Mutating a minibinder against a Rhodobacterales MmcQ/YjbR protein

The target is an MmcQ/YjbR family DNA-binding protein from Rhodobacterales.

Target sequence: MTQALEDHAGSLPGAWMVVQWMGAHVFKVGPGQKAKVFAIFADKTGRVTLKCKDAETAAFLIEIGAAEKAPHLPRGGWAAFSLKDVDEADLKERIETSYDAVRATLTKAAQADIPAR

Starting binder: EEDEEEGGGSPEEVEELLREVEEEIERLKREGKGYIAIQLLLKMKRIMLLRLAGRFRRARRMARRLIRYYRAFNLSERRVRRLARKFARIFRR

Predicted structure:
Amino acid sequence: MTQALEDHAGSLPGAWMVVQWMGAHVFKVGPGQKAKVFAIFADKTGRVTLKCKDAETAAFLIEIGAAEKAPHLPRGGWAAFSLKDVDEADLKERIETSYDAVRATLTKAAQADIPAR
Amino acid sequence: EEDEEEGGGSPEEVEELLREVEEEIERLKREGKGYIAIQLLLKMKRIMLLRLAGRFRRARRMARRLIRYYRAFNLSERRVRRLARKFARIFRR
Repeated sequence: MTQALEDHAGSLPGAWMVVQWMGAHVFKVGPGQKAKVFAIFADKTGRVTLKCKDAETAAFLIEIGAAEKAPHLPRGGWAAFSLKDVDEADLKERIETSYDAVRATLTKAAQADIPAR
Repeated sequence: EEDEEEGGGSPEEVEELLREVEEEIERLKREGKGYIAIQLLLKMKRIMLLRLAGRFRRARRMARRLIRYYRAFNLSERRVRRLARKFARIFRR
């Protein structure tokens, strides 16, 4: 279940994972020190933290209880989704949305070095 | 279209859409999928119930806010997307 989602996140072009932040599986896109986080799998909470299309979107999902607030991410736009409750296909799409949003914030040179999806 | 004719669907239209929304919620639950889509449909149901109970201004305000954020729900399910469009047509005014 969680493994399939992590496999999906890791399969995205230029994606790689590191264990950080007290055991979370943190997926990043981009080269080395310039890589940016796009997914955080926190086994302790049973949630995956992902970037939404914009801050208003994340805030609304949290407001209606479809997702939870992302801890330690003060800029808006991130939400934590239940790995137990949200279906795998939906989470795969949201992982892709987060990846695309974060990849777009890399420099043009860094983006050019990553294969297109 | 203007105010009264476009002031939303008749109570019959709202009741029919409510029935369709309830059926879709149950279908998704039986299939064990669409958790976030179910959250959208539950919100639509609440708004329609408020409208049927006579809370017209509250229902309209809540509906306009919900429609504003449709993209948050990743409406890939065709049936859910169709219901979302019907809801928007009734409440956009």

All structures and binding effects here are computed rather than measured, so they may be mistaken.

The first mutant is Gln39Glu, and predicted affinity falls sharply. In the parent, Gln39 on the binder's second helix rests against target Ala66, while the mutant has no reliable placement. Glutamate is nearly the same shape, so the likely trouble is its negative charge near an acidic target surface.

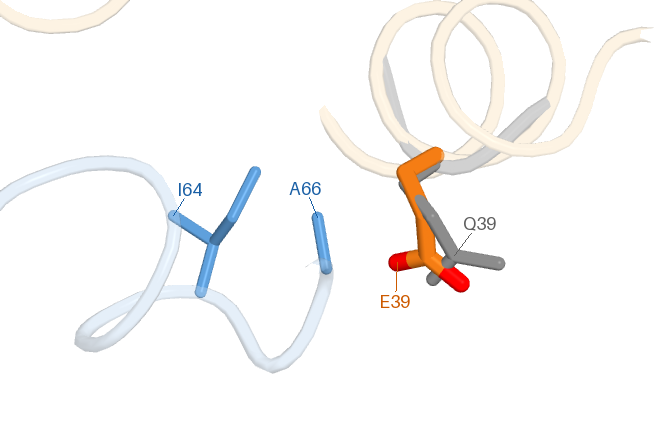
Gln39Glu on the parent's pose near target Ile64 and Ala66, with the old side chain gray, the new one orange and target residues blue. Throughout, dashed lines are the polar contacts of just the one model drawn; the discussion ignores those that don't recur across predictions.

Gly34Glu, Ile36Val and Leu66Phe together give a predicted loss. Binder position 34 keeps its backbone hydrogen bond to target Asp87 but now puts a like charge beside it. Val36 still meets target Val86 and Arg94, trading Phe81 for Ala66, and position 66 stays against target Phe60. Repulsion is plausible, though the mutations' effects can't be separated.

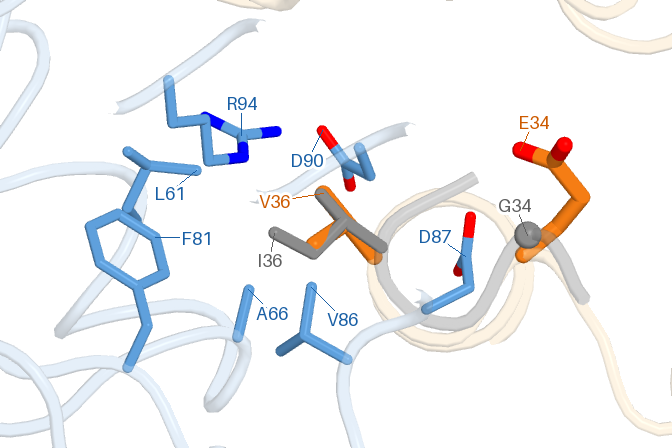
Ile36Val and Gly34Glu with target Ala66, Phe81, Val86, Asp87 and Arg94.

With Tyr35Asp, Phe73His and Asn74Gln, predicted affinity is much lower, and no convincing complex forms. The parent's Tyr35 lies against target Asp85 and Val86, its Phe73 covers target Phe60, Leu61 and Ile64, and its Asn74 hydrogen bonds to target Asp90 and Glu93. Bringing an aspartate toward Asp85 is one possible cause.

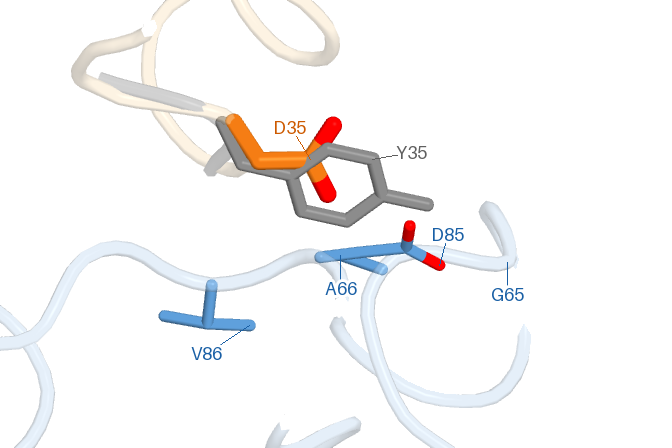
Tyr35Asp on the parent's pose, with target Ala66, Asp85 and Val86.

Ala72Met, Phe73Trp and Ser76Asn leave predicted affinity about level. Binder position 72 moves from target Leu61 and Arg94 to Glu56, Thr57 and Phe60. Trp73 keeps only Phe60 of the old ring's target partners, and position 76 stays out of contact. A new salt bridge from binder Lys43 to target Glu63 may help offset the losses. The parent stays.

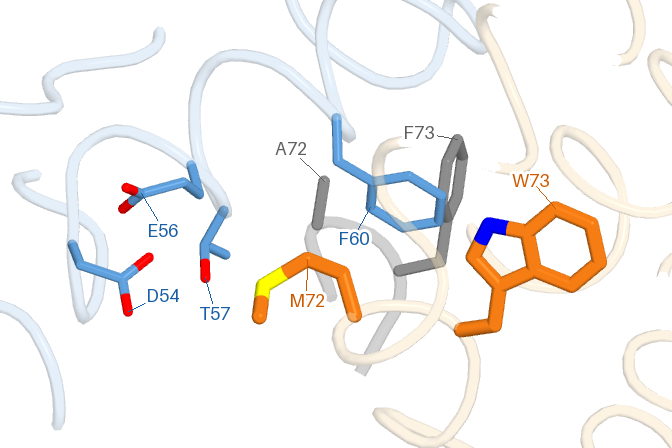
Phe73Trp and Ala72Met near target Glu56, Thr57 and Phe60, with the parent overlaid on the new pose.

Combining Lys33Tyr, Tyr35Asn and Tyr69Met is expected to hurt badly. The original residues touch target Asp87, the Asp85 and Val86 pair, and Glu56 and Phe60, respectively. The mutant can't be placed with confidence, perhaps because rings disappear from both contacting helices at once.

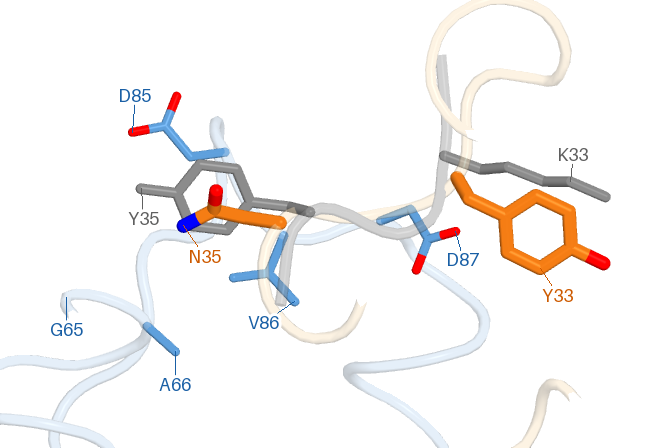
Tyr35Asn and Lys33Tyr with target Asp85, Val86 and Asp87.

Arg65Tyr makes little predicted difference and isn't kept. Arg65, on the binder's third helix, leans on target Phe60 and pairs with Glu63, whereas tyrosine simply rests against Glu63. Binder Lys43 picks up a salt bridge to that glutamate and binder Leu40 reaches Phe60, which may compensate.

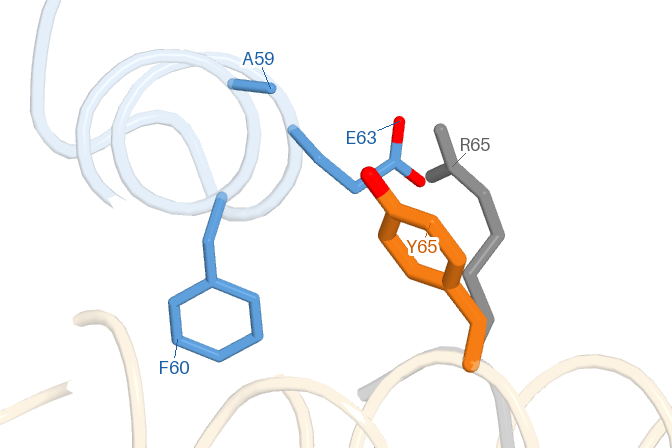
Arg65Tyr near target Ala59, Phe60 and Glu63, with the parent overlaid on the new pose.

For Arg68Tyr, the modelled interaction is about as strong as before. Neither side chain holds a lasting contact with the target, which fits that result. Elsewhere, binder Lys43 pairs with target Glu63 and binder Asn74 lets go of target Glu93. The parent is unchanged.

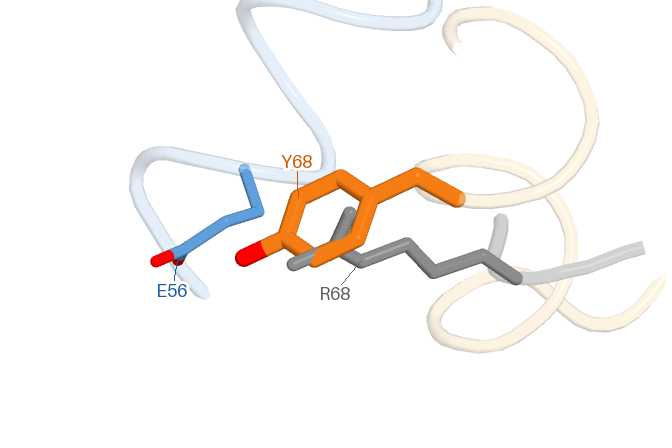
Arg68Tyr with target Glu56.

Arg65Tyr with Phe73Lys and Asn74His brings a large predicted loss and no dependable binding mode. Arg65Tyr was tolerated alone, so suspicion falls on the other mutations or on the combination. Lysine puts a charge where Phe73 met the target's hydrophobic patch, and histidine may not reproduce Asn74's hydrogen bonds to target Asp90 and Glu93.

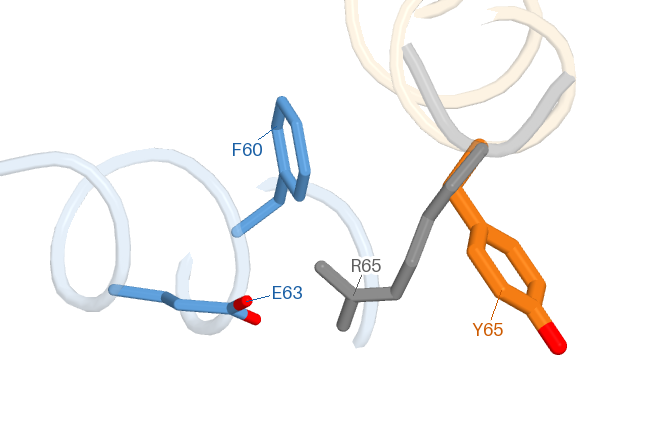
Arg65Tyr on the parent's pose, with target Phe60 and Glu63.

Ile36Gln makes the modelled interaction far weaker. The parent's Ile36, on the second helix, nestles against target Phe81, Val86 and Arg94, and the mutant finds no clear way to dock. This spot probably needs a nonpolar side chain, since burying an amide is costly without hydrogen bond partners.

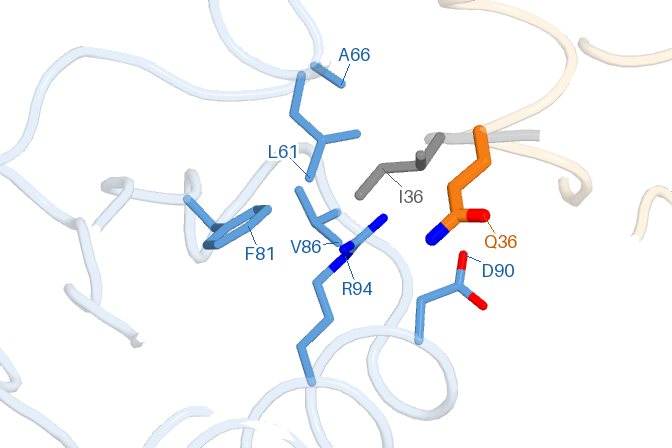
Ile36Gln with target Leu61, Phe81, Val86 and Arg94.

Predicted affinity falls steeply with Tyr35Phe, Ile36Asn and Arg65Ile, and the binder's placement becomes uncertain. Isoleucine can't form Arg65's salt bridge to target Glu63, while phenylalanine retains the ring that met target Asp85 and Val86. Asn36 is the leading suspect, because another amide at that position was enough to cause a similar loss.

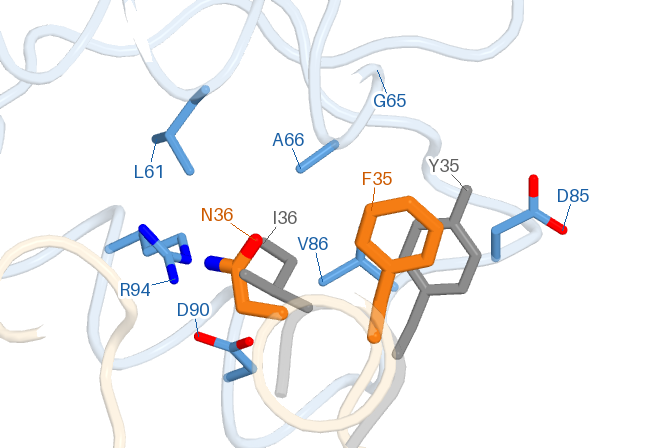
Tyr35Phe and Ile36Asn on the parent's pose, with target Leu61, Asp85, Val86 and Arg94.

Lys43Gly, Leu66Ala and Ala72Leu produce a large predicted loss. Glycine gives up Lys43's contact with target Ile64 and may loosen the second helix, although Ala66 on the binder still touches target Phe60. Leu72 only grazes target Lys53, Asp54 and Thr57, where alanine met Leu61 and made a backbone hydrogen bond to Arg94. Binder Phe73 also slips off target Phe60 and Ile64.

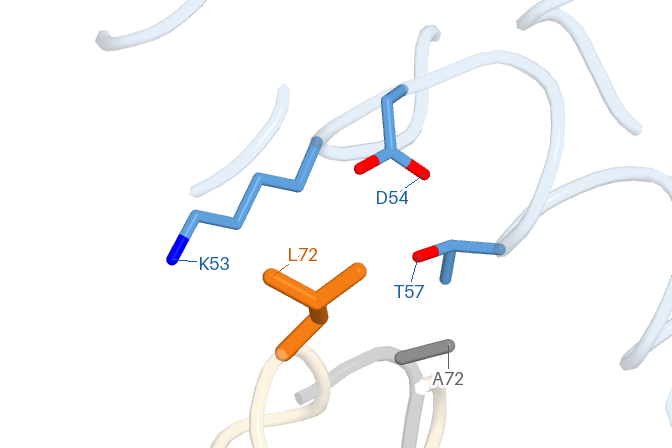
Ala72Leu near target Lys53, Asp54 and Thr57, with the parent overlaid on the new pose.

Phe73Glu leaves predicted affinity roughly where it was, so the starting design remains the parent. The ring's packing against target Phe60, Leu61 and Ile64 disappears, and glutamate merely brushes Thr57 and Arg94. The contacts don't explain why this costs so little, but the ring appears dispensable in this parent.

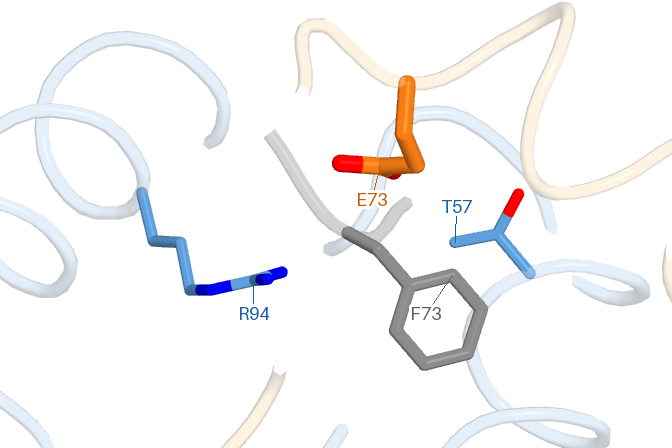
Phe73Glu near target Thr57 and Arg94, with the parent overlaid on the new pose.

With Tyr69Arg, predicted affinity rises, and this mutant becomes the parent. Tyrosine on the third helix lay against target Glu56 and Phe60. Arginine keeps Phe60, adds Ala59 and forms salt bridges with Glu56 and Glu63. It likely suits this stretch because its long stem can cover nonpolar surface while its charged tip meets the flanking acids. The second helix adjusts too: binder Gln39 reaches target Gly65, and binder Leu40 reaches target Phe60 and Ile64. In exchange, binder Ile36 leaves target Phe81 and Arg94, and binder Phe73 leaves Ile64.

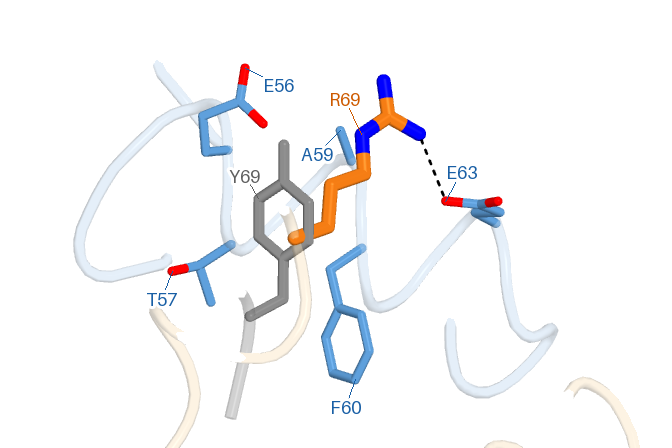
Tyr69Arg with target Glu56, Ala59, Phe60 and Glu63.

Gly34Ser has a much lower predicted affinity than the new parent. The backbone hydrogen bond to target Asp87 survives, but binder Ile36 shifts from target Val86 to Leu61, and binder Lys43 and Leu66 lose target Ile64 and Phe60, respectively. Glycine may allow a turn into the second helix that serine strains, though the contacts alone don't establish that.

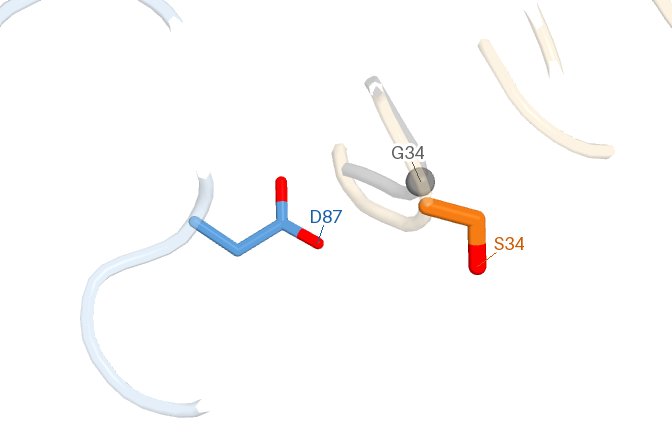
Gly34Ser with target Asp87.

Leu42Lys, Arg55Lys and Glu77Pro give a predicted gain, and all three are carried forward. None of these positions, on the second helix and in loops, steadily touches the target before or after. However, binder Tyr35 and Ile36 gain backbone hydrogen bonds to target Asp90, and Ile36 trades target Val86 for Leu61. The effect looks indirect. Extra positive charge could suit the acidic site, or proline could stiffen its loop, but no single mutation can take the credit.

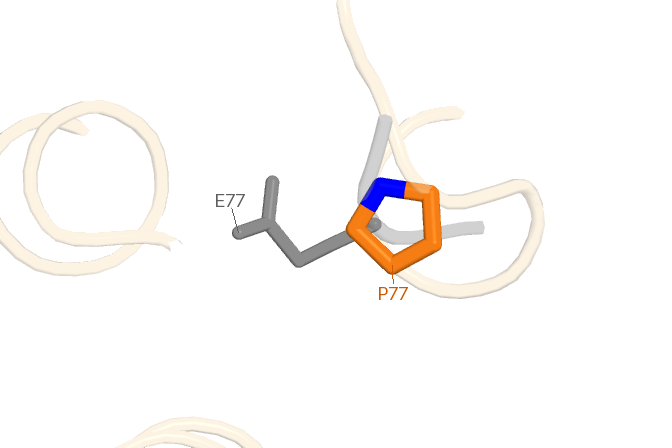
Glu77Pro, with no target residue near enough to draw.

The modelled interaction gets much weaker with Ile36Glu, Gln39Phe and Leu40Met, and no trustworthy pose emerges. In the parent, Ile36 sits among target Leu61, Ala66, Asp90 and Arg94, Gln39 follows target Ile64 through Ala66, and Leu40 touches target Phe60. An acid in place of Ile36, close to Asp90, fits the earlier trouble with polar residues there, though the bulky Phe39 could contribute.

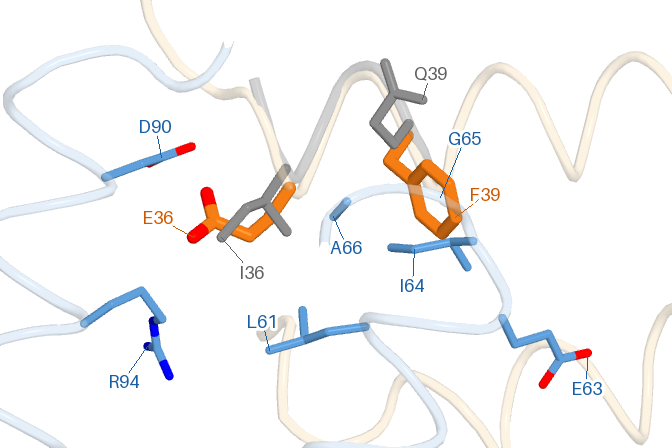
Ile36Glu and Gln39Phe on the parent's pose, with target Leu61, Ile64, Ala66, Asp90 and Arg94.

Ala72Ser, Leu75Ser and Ser76Phe are expected neither to help nor to hurt much, and aren't kept. None of these positions holds a steady contact in this parent. Now Ser72 meets target Glu56 and makes a backbone hydrogen bond to Thr57, Ser75 hydrogen bonds to target Glu93 and Arg94, and Phe76 reaches target Phe60. The new bonds may only repay the cost of shedding water.

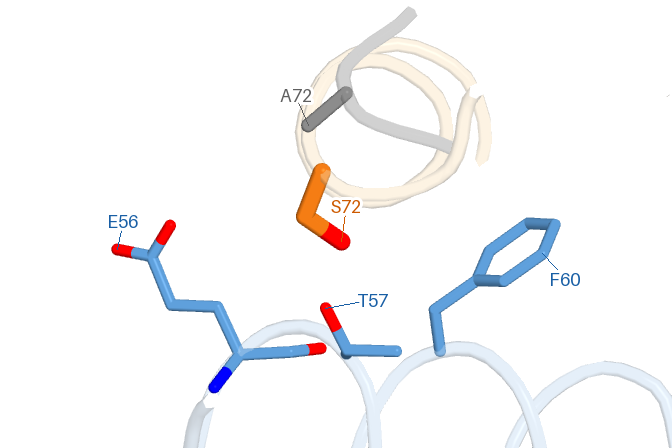
Ala72Ser with target Glu56, Thr57 and Phe60.

Asp3Glu, Gly34Ser and Phe73Gln send predicted affinity far lower. Binder position 3 stays out of contact, and position 34 keeps its bond to target Asp87. Gln73 hydrogen bonds to target Thr57 and retains Phe60, but loses Leu61 and Arg94. The backbone bonds from binder Tyr35 and Ile36 to target Asp90 also vanish. Gly34Ser caused a large predicted loss alone, so it may explain much of this one.

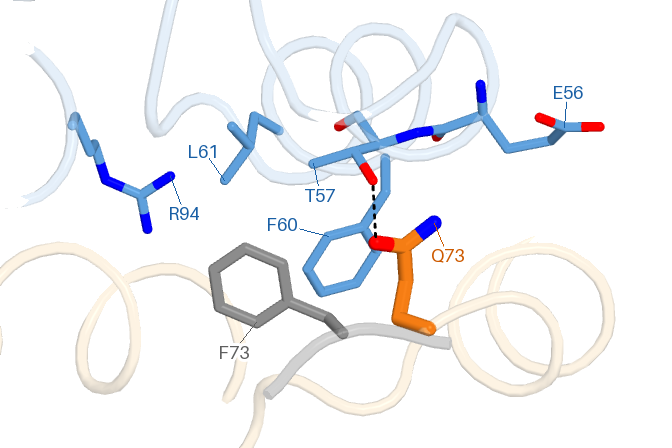
Phe73Gln with target Thr57, Phe60, Leu61 and Arg94.

Predicted affinity holds about steady with Tyr35Phe, and the parent stays. Either ring lies against target Ala66, Asp85 and Val86, with the same backbone hydrogen bonds to Asp87 and Asp90. The hydroxyl seems to add little.

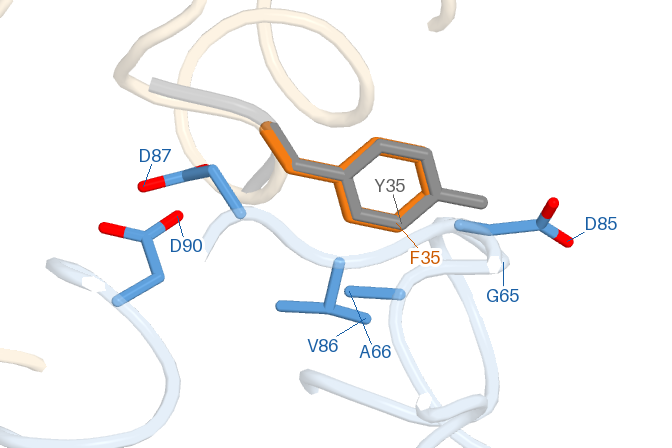
Tyr35Phe with target Ala66, Asp85, Val86, Asp87 and Asp90.

The best design overall carries Leu42Lys, Arg55Lys, Tyr69Arg and Glu77Pro. Its predicted affinity is far higher than the starting binder's, and its interface is modelled with confidence.

Final binder: EEDEEEGGGSPEEVEELLREVEEEIERLKREGKGYIAIQLLKKMKRIMLLRLAGKFRRARRMARRLIRRYRAFNLSPRRVRRLARKFARIFRR

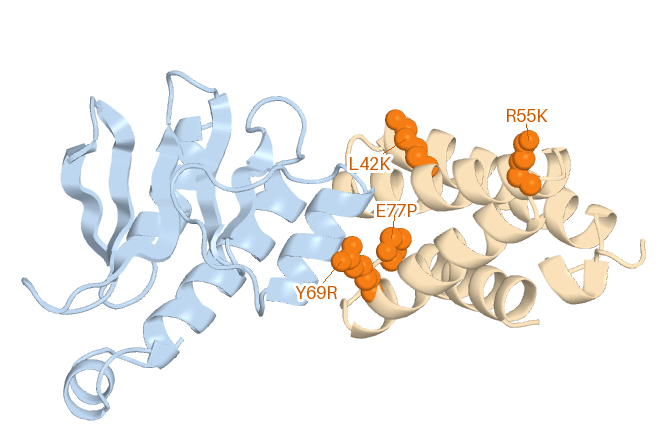
The whole final complex, with the target pale blue, the binder pale orange and side chains that differ from the start as orange spheres.

For this target, the predictions favor a binder that covers the hydrophobic patch of Phe60, Leu61 and Ile64 while satisfying the acids around it. The clearest preference is arginine at binder position 69, which in the final design lies across target Ala59 and Phe60 and joins binder Arg65 in pairing with target Glu63. Binder Leu40, Lys43, Tyr70 and Phe73 help cover the patch. Around the start of the second helix, the favored residues are glycine at 34, an aromatic ring at 35, nonpolar isoleucine at 36 and neutral glutamine at 39, with backbone hydrogen bonds to target Asp87 and Asp90.

Binder positions 65, 68 and 73 each tolerate a single swap in the starting design, and extra contacts from positions 72, 75 and 76 bring no clear predicted gain. The predictions argue against replacing Gly34, putting a polar side chain at 36 or an acid at 39 and, less certainly, placing acids beside target Asp85 and Asp87.